Mutating a minibinder against an Enterocloster HPr family protein

The starting design is an 87-residue, largely helical minibinder set against an HPr family phosphocarrier protein from Enterocloster, possibly a single domain of it. All structures here are modelled, and every effect on binding is a prediction from those models, with nothing measured.

Target sequence: MRRVSIKFSQPDQVAKFVRILNRYDVEASIKCGSRTVNAKSIMGVLALARSKTAPLILQTDAECPGLMEEIAPFAA

Starting design: DEEIEKAVERARSAIVSIIEGAERGEDLEELIKKLEKVIEVLKEILEKSDDAEARFLYNLAKIVLRLMRKGYEAQQRGEPPEPVFSQ

The predicted pose of the binder on its target:
Amino acid sequence: MRRVSIKFSQPDQVAKFVRILNRYDVEASIKCGSRTVNAKSIMGVLALARSKTAPLILQTDAECPGLMEEIAPFAA
Amino acid sequence: DEEIEKAVERARSAIVSIIEGAERGEDLEELIKKLEKVIEVLKEILEKSDDAEARFLYNLAKIVLRLMRKGYEAQQRGEPPEPVFSQ
Repeated sequence: MRRVSIKFSQPDQVAKFVRILNRYDVEASIKCGSRTVNAKSIMGVLALARSKTAPLILQTDAECPGLMEEIAPFAA
Repeated sequence: DEEIEKAVERARSAIVSIIEGAERGEDLEELIKKLEKVIEVLKEILEKSDDAEARFLYNLAKIVLRLMRKGYEAQQRGEPPEPVFSQ
């Protein structure tokens, strides 16, 4: 399991983020307090999107260098 | 300032509730009307302040509104709205 702190400075970044995640075969979720949403669901991520950081959880022990590079702009 | 903060929090909670309702299959026409009212409230807040969270929520709500309208149009064609919400 890997954790990455992410932040969306503008809500339109959510769509870009979700499209990136959907190109990778990895289970991914975002947690906010007691809520958890599928990171591949645009409506789900929009429901949790705030101008604050939130943990992205990747259900893998692999390094995923391609994914990590593409999501680096969202890393907080 | 406290009134702005409370209004912003109410708007956030309303948007989340509306999204959850759409995903549960509630009446999209009614949810769209509710969201339009939330957007008007956020617009009024932004006329009175430069609150960062209010601006974020305003832009978020407009994106959700576009998705919900597309889902509603799919329903009018006899199609399910859920694929629009999952993209």

The binder presents helix 1, helix 3 and its C-terminal loop to the target. Binder I19, L60, I63, V64 and L67 cover a hydrophobic patch formed by the target's helical P11, M43, L46 and A47, with binder N59 also against P11. Binder F56 lies between two stretches of the target, S9 to P11 and A49 to S51. In the loop, F85 rests on target M43 and makes a main-chain hydrogen bond with it. Binder E20 forms a salt bridge with target R35, while E53 forms one with R50 and hydrogen-bonds to S51. Binder R12 also lies against R50, despite their like charges.

Trial 1. The F56M+I63K variant's predicted affinity sinks far below that of the starting design. Both sites are on helix 3, where F56 fills the space between target P11 and R50, and I63 covers P11 and L46. Methionine gives up the flat ring, and lysine brings a charge to a greasy surface. Either could be costly, but the model cannot place this variant reliably, so its new contacts are unknown.

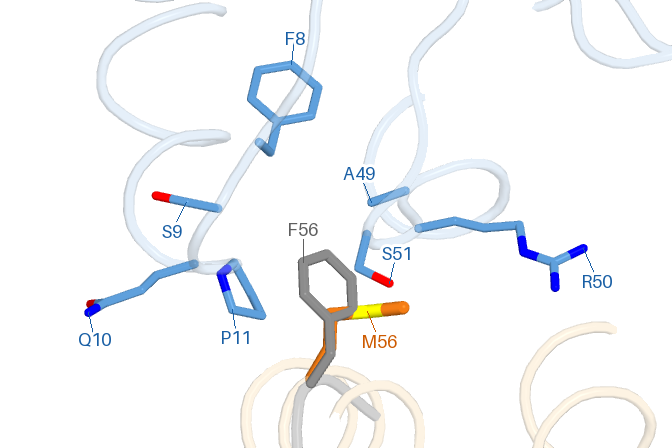
F56M, with the variant laid onto the earlier pose, showing the old side chain in gray, the new one in orange and target residues including P11, A49 and R50 in blue. Dashes in these pictures mark polar contacts in a single prediction; a bond that most other predictions lack is treated as absent in the text.

Trial 2. Given A22G+V64T, the model expects weaker binding. Binder A22, on helix 1, only grazes target M43, whereas V64, on helix 3, sits against M43 and L46. Threonine keeps valine's shape but swaps a methyl for a hydroxyl, which probably suits those neighbours poorly, and glycine may loosen the helix. The docking is too uncertain to say more.

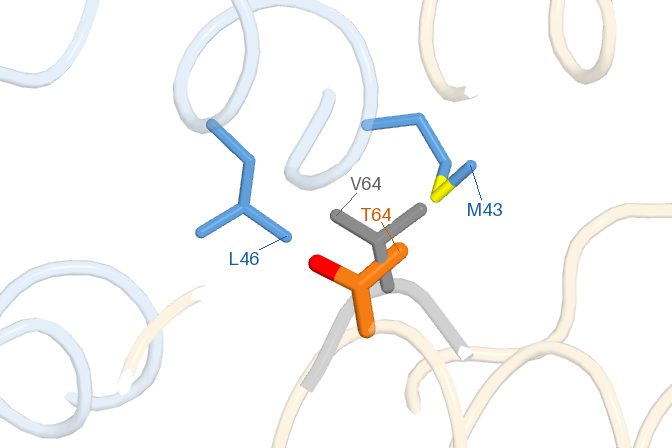
V64T beside target M43 and L46.

Trial 3. With E53H+V84L, predicted affinity falls steeply. Binder E53, on helix 3, pairs with target R50 and S51, while V84, in the loop, has no lasting contact. The variant finds no dependable pose. Removing the charge opposite R50 may hurt in this background, though an indirect effect of leucine on the loop is also possible.

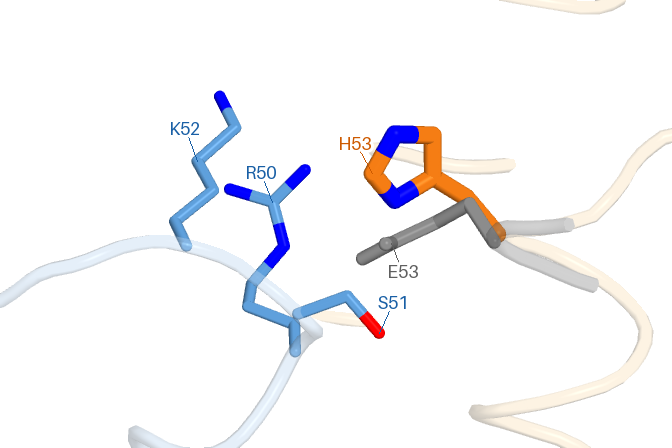
E53H near target R50, S51 and K52.

Trial 4. For V64I+Q87N, the computed call is worse, and the binder's placement becomes unclear. The terminal Q87 only brushes target I42, so shortening it seems to risk little direct contact. Isoleucine keeps position 64 hydrophobic but adds a carbon against target M43 and L46, which may mean that space there is tight.

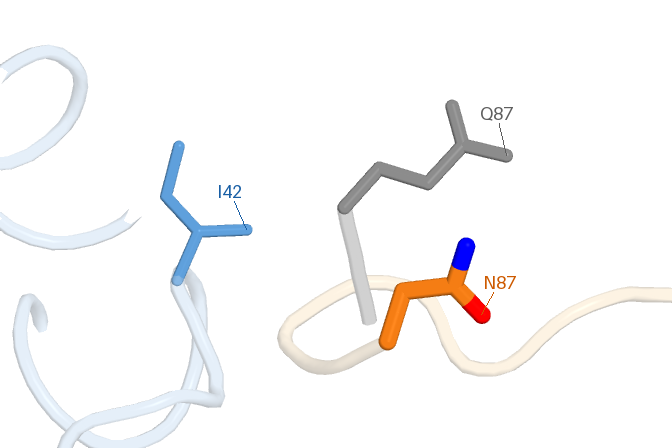
Q87N near target I42, with the variant laid onto the earlier pose.

Trial 5. Next to the starting design, still the best design so far, E2V+F56W is predicted to bind worse. Binder E2, at the start of helix 1, makes no regular contact with the target. Tryptophan keeps an aromatic ring at 56, but a larger one may fit badly between target P11 and R50. The model offers no settled arrangement to check this against.

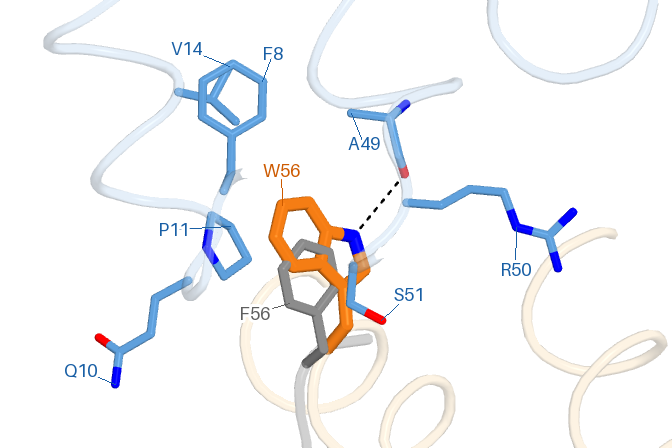
F56W among target residues including Q10, P11, A49 and R50.

Trial 6. According to the prediction, E20D+S86N binds far better, and it becomes the best design so far. On helix 1, the shorter D20 keeps the salt bridge with target R35. In the loop, S86 only skimmed target K40 and I42, whereas N86 hydrogen-bonds to S41. Elsewhere, binder R12 moves off the charge of target R50, E53 settles against R50, and both E53 and F56 let go of S51. The new bond plausibly steadies the loop, but the gain belongs to the pair.

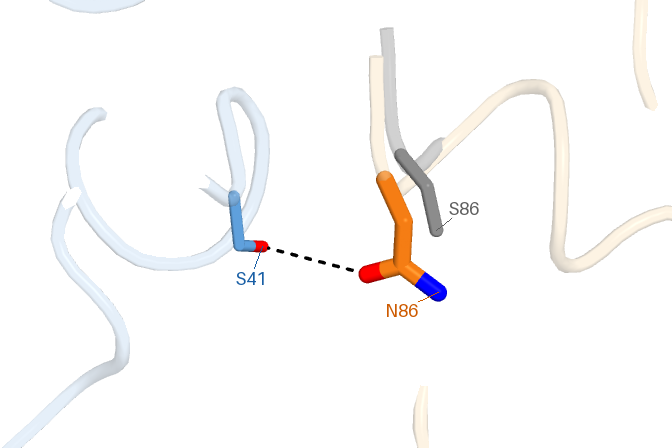
S86N beside target S41.

Trial 7. The A22E+F56S variant's modelled affinity drops well below that of the best design so far. Serine leaves almost nothing of the ring that spanned target P11 and R50, and glutamate puts a charge at the margin of target M43. Both look unfavourable, although the model cannot dock the variant with any assurance.

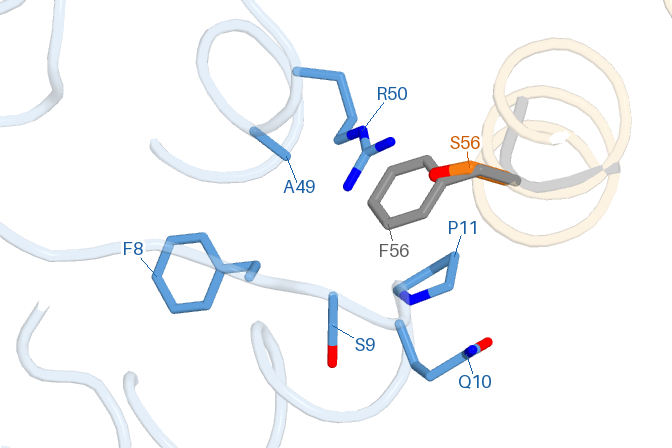
F56S near target P11, A49 and R50, with the variant laid onto the earlier pose.

Trial 8. Given V64K+F85E, the model expects greatly diminished binding. Binder V64 and F85 both shelter target M43, and V64 also meets L46. No reliable complex emerges, probably because charged groups would have to shed water to sit against these nonpolar side chains.

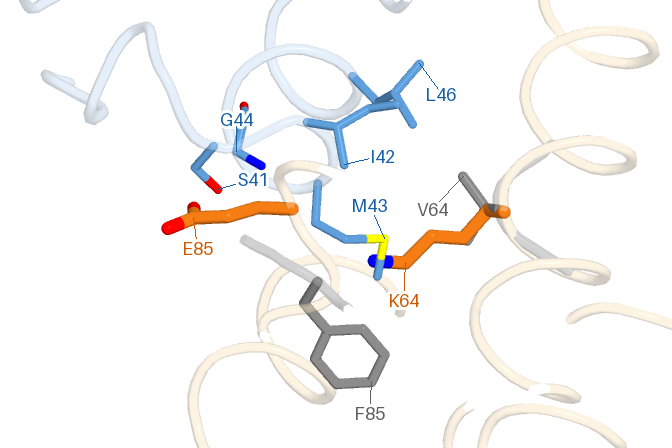
V64K and F85E around target I42, M43 and L46, with the variant laid onto the earlier pose.

Trial 9. With E23M+N59T, predicted affinity rises, and both mutations are carried forward. On helix 1, E23 made only glancing contact with target S41, M43 and G44, whereas M23 lies properly against M43. On helix 3, T59 meets target P11 as asparagine did, now with a methyl group to offer. Binder F56 regains target S51 and I63 firms up against L46, while E53 loses its salt bridge with R50 and R12 nears that charge again. The added nonpolar contact seems to outweigh these electrostatic costs.

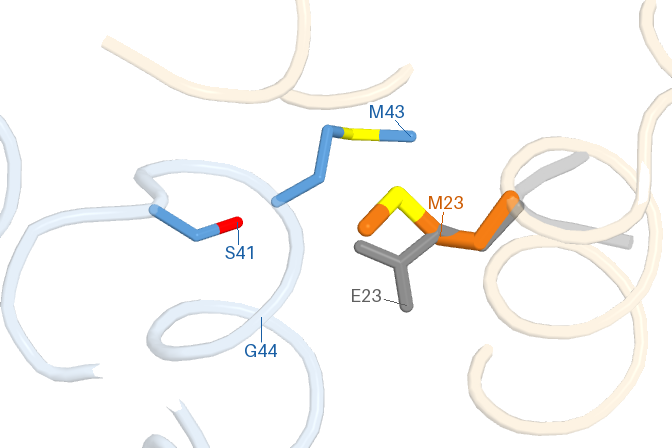
E23M beside target S41, M43 and G44.

Trial 10. For L67M+F85W, the prediction is far worse. M67 keeps leucine's contacts with target I42 and M43 and reaches L46, and binder M23 picks up G44. The loop, however, comes away. F85 lay on target M43 and made backbone hydrogen bonds along S41 to M43, but W85 holds none of these. Binder N86 also loses S41, and V64 loses M43. A reasonable inference is that the larger ring does not fit where the loop's backbone must lie.

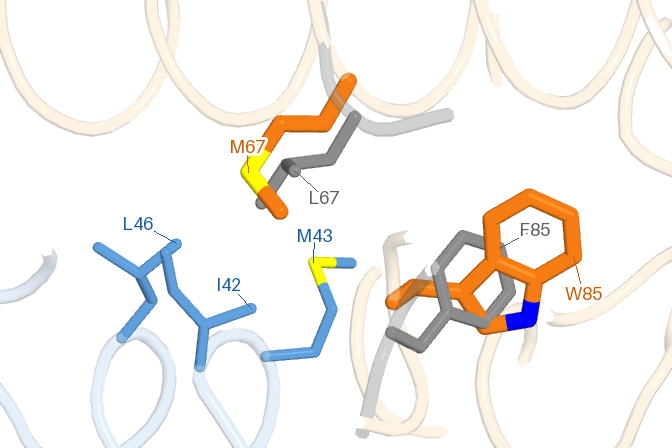
L67M and F85W with target I42, M43 and L46.

Trial 11. Compared with the best design so far, I19N+F56N is expected to bind far worse. Binder I19, on helix 1, covers target M43, L46 and A47, and F56 covers the neighbouring site around P11. Small polar amides are presumably poor substitutes on both surfaces, and the variant has no well-defined pose.

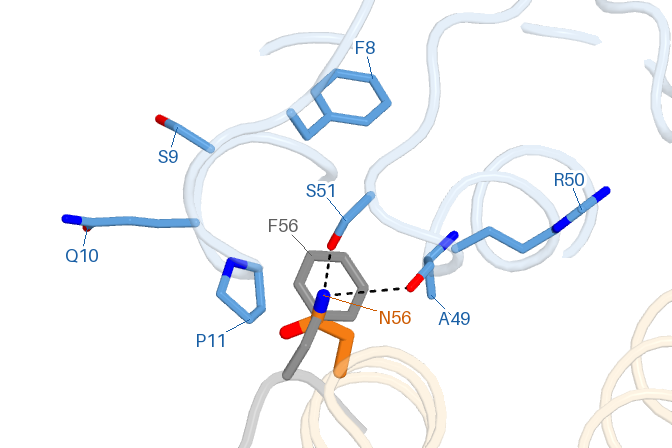
F56N among target residues including P11, A49 and R50.

Trial 12. According to the prediction, L60I+L67K binds much more weakly. On helix 3, L60 bridges target P11 and L46, and L67 lies on I42 and M43. Lysine brings charge to the hydrophobic patch, while isoleucine branches closer to the backbone and may fit less well. With the placement uncertain, the two effects cannot be separated.

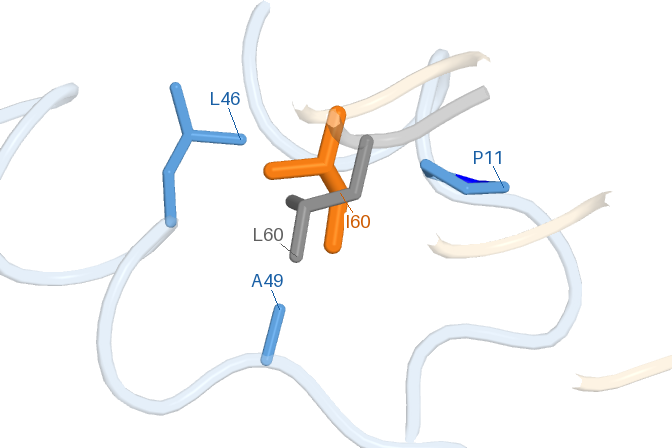
L60I near target P11, L46 and A49.

Trial 13. The M23W+F56N variant's computed affinity falls far short of the best design so far, with no trustworthy docking. Tryptophan may crowd target M43 where binder M23 fitted. However, F56N again removes the ring beside target P11 and could account for the loss alone, so this says little about position 23.

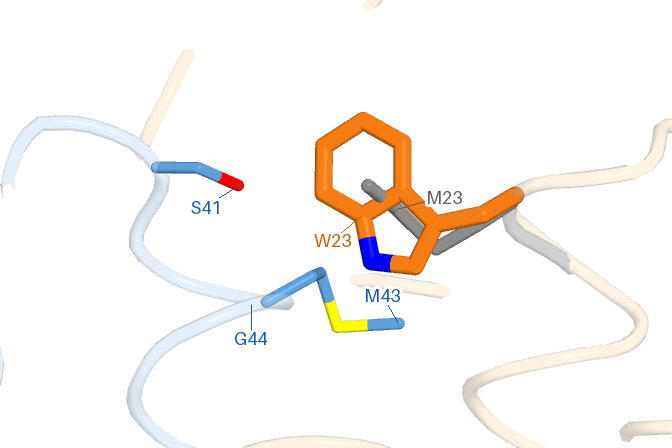
M23W near target S41, M43 and G44, with the variant laid onto the earlier pose.

Trial 14. Given L67V+Q87L, the model expects poorer binding. The shorter V67 still reaches target M43 but no longer I42. Binder Q87 lightly touched target V18, N22 and K40 to I42, whereas L87 has no steady partner. Both changes thin the contact around I42, which may explain the decline.

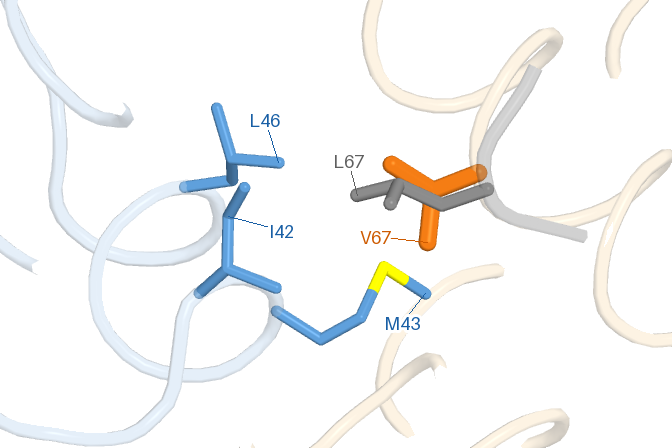
L67V with target I42, M43 and L46.

Trial 15. With L60W+N86Y, modelled affinity falls sharply. W60 keeps target P11 and L46, adds A49 and hydrogen-bonds to the backbone of L46, while Y86 holds S41 through a backbone hydrogen bond. Their neighbours fare less well: binder F56 loses target A49, V64 loses M43, and F85 loses its main-chain bond with M43. The bulkier residues appear to make their own contacts by displacing established ones.

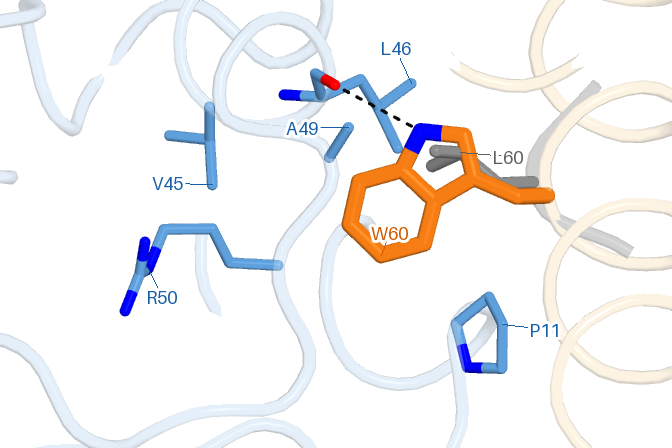
L60W among target residues including P11, L46 and A49.

Trial 16. For E53H+I63M, the computed call is better, and both mutations are kept. By now E53 only grazes target R50 and S51, and H53 has no persistent contact. There is no salt bridge left to lose, which may be why histidine is accepted here, unlike in trial 3. M63 meets target P11, D12 and L46 just as isoleucine did, and F56 slips off A49. Flexible methionine may sit more comfortably, but the contacts do not explain the gain.

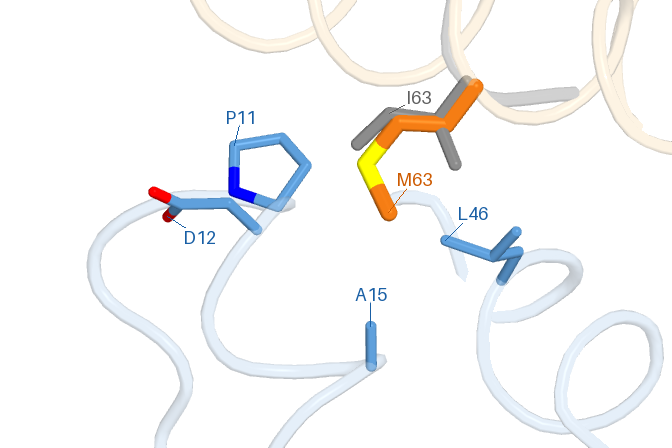
I63M beside target P11, D12, A15 and L46.

The best design overall comes from trial 16 and carries E20D+E23M+E53H+N59T+I63M+S86N. It has a confidently modelled interface and is predicted to bind far better than the starting design.

Final design: DEEIEKAVERARSAIVSIIDGAMRGEDLEELIKKLEKVIEVLKEILEKSDDAHARFLYTLAKMVLRLMRKGYEAQQRGEPPEPVFNQ

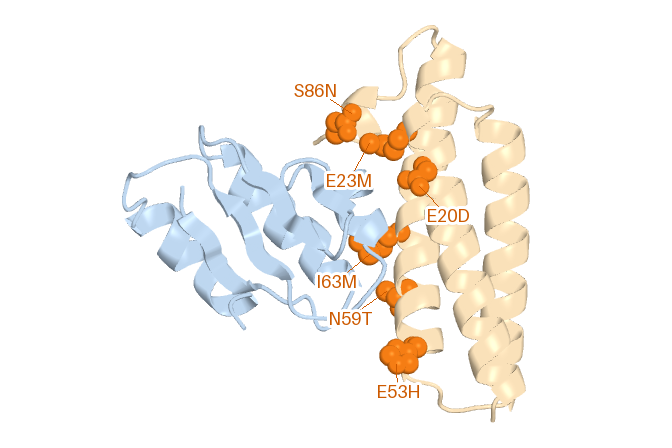
The final complex, with the target in pale blue, the binder in pale orange and the side chains that differ from the start as orange spheres.

Because the mutations came in pairs, preferences at single positions remain inferences. The predictions favor a closely fitted nonpolar cover over target P11, I42, M43 and L46, supplied by binder I19, M23, L60, M63, V64 and L67, with T59 beside P11. They favor phenylalanine at binder 56, between target P11 and R50, and at 85, where the loop runs along target S41 to M43; every variant replacing either ranks lower. At the rim, they favor an acid at 20 facing target R35 and a small hydrogen-bonding residue such as asparagine at 86 facing S41, while the salt bridge to R50 proves dispensable. They disfavor charged or small polar replacements in the hydrophobic patch, shortening L67, and extra bulk at 56, 60, 64 or 85.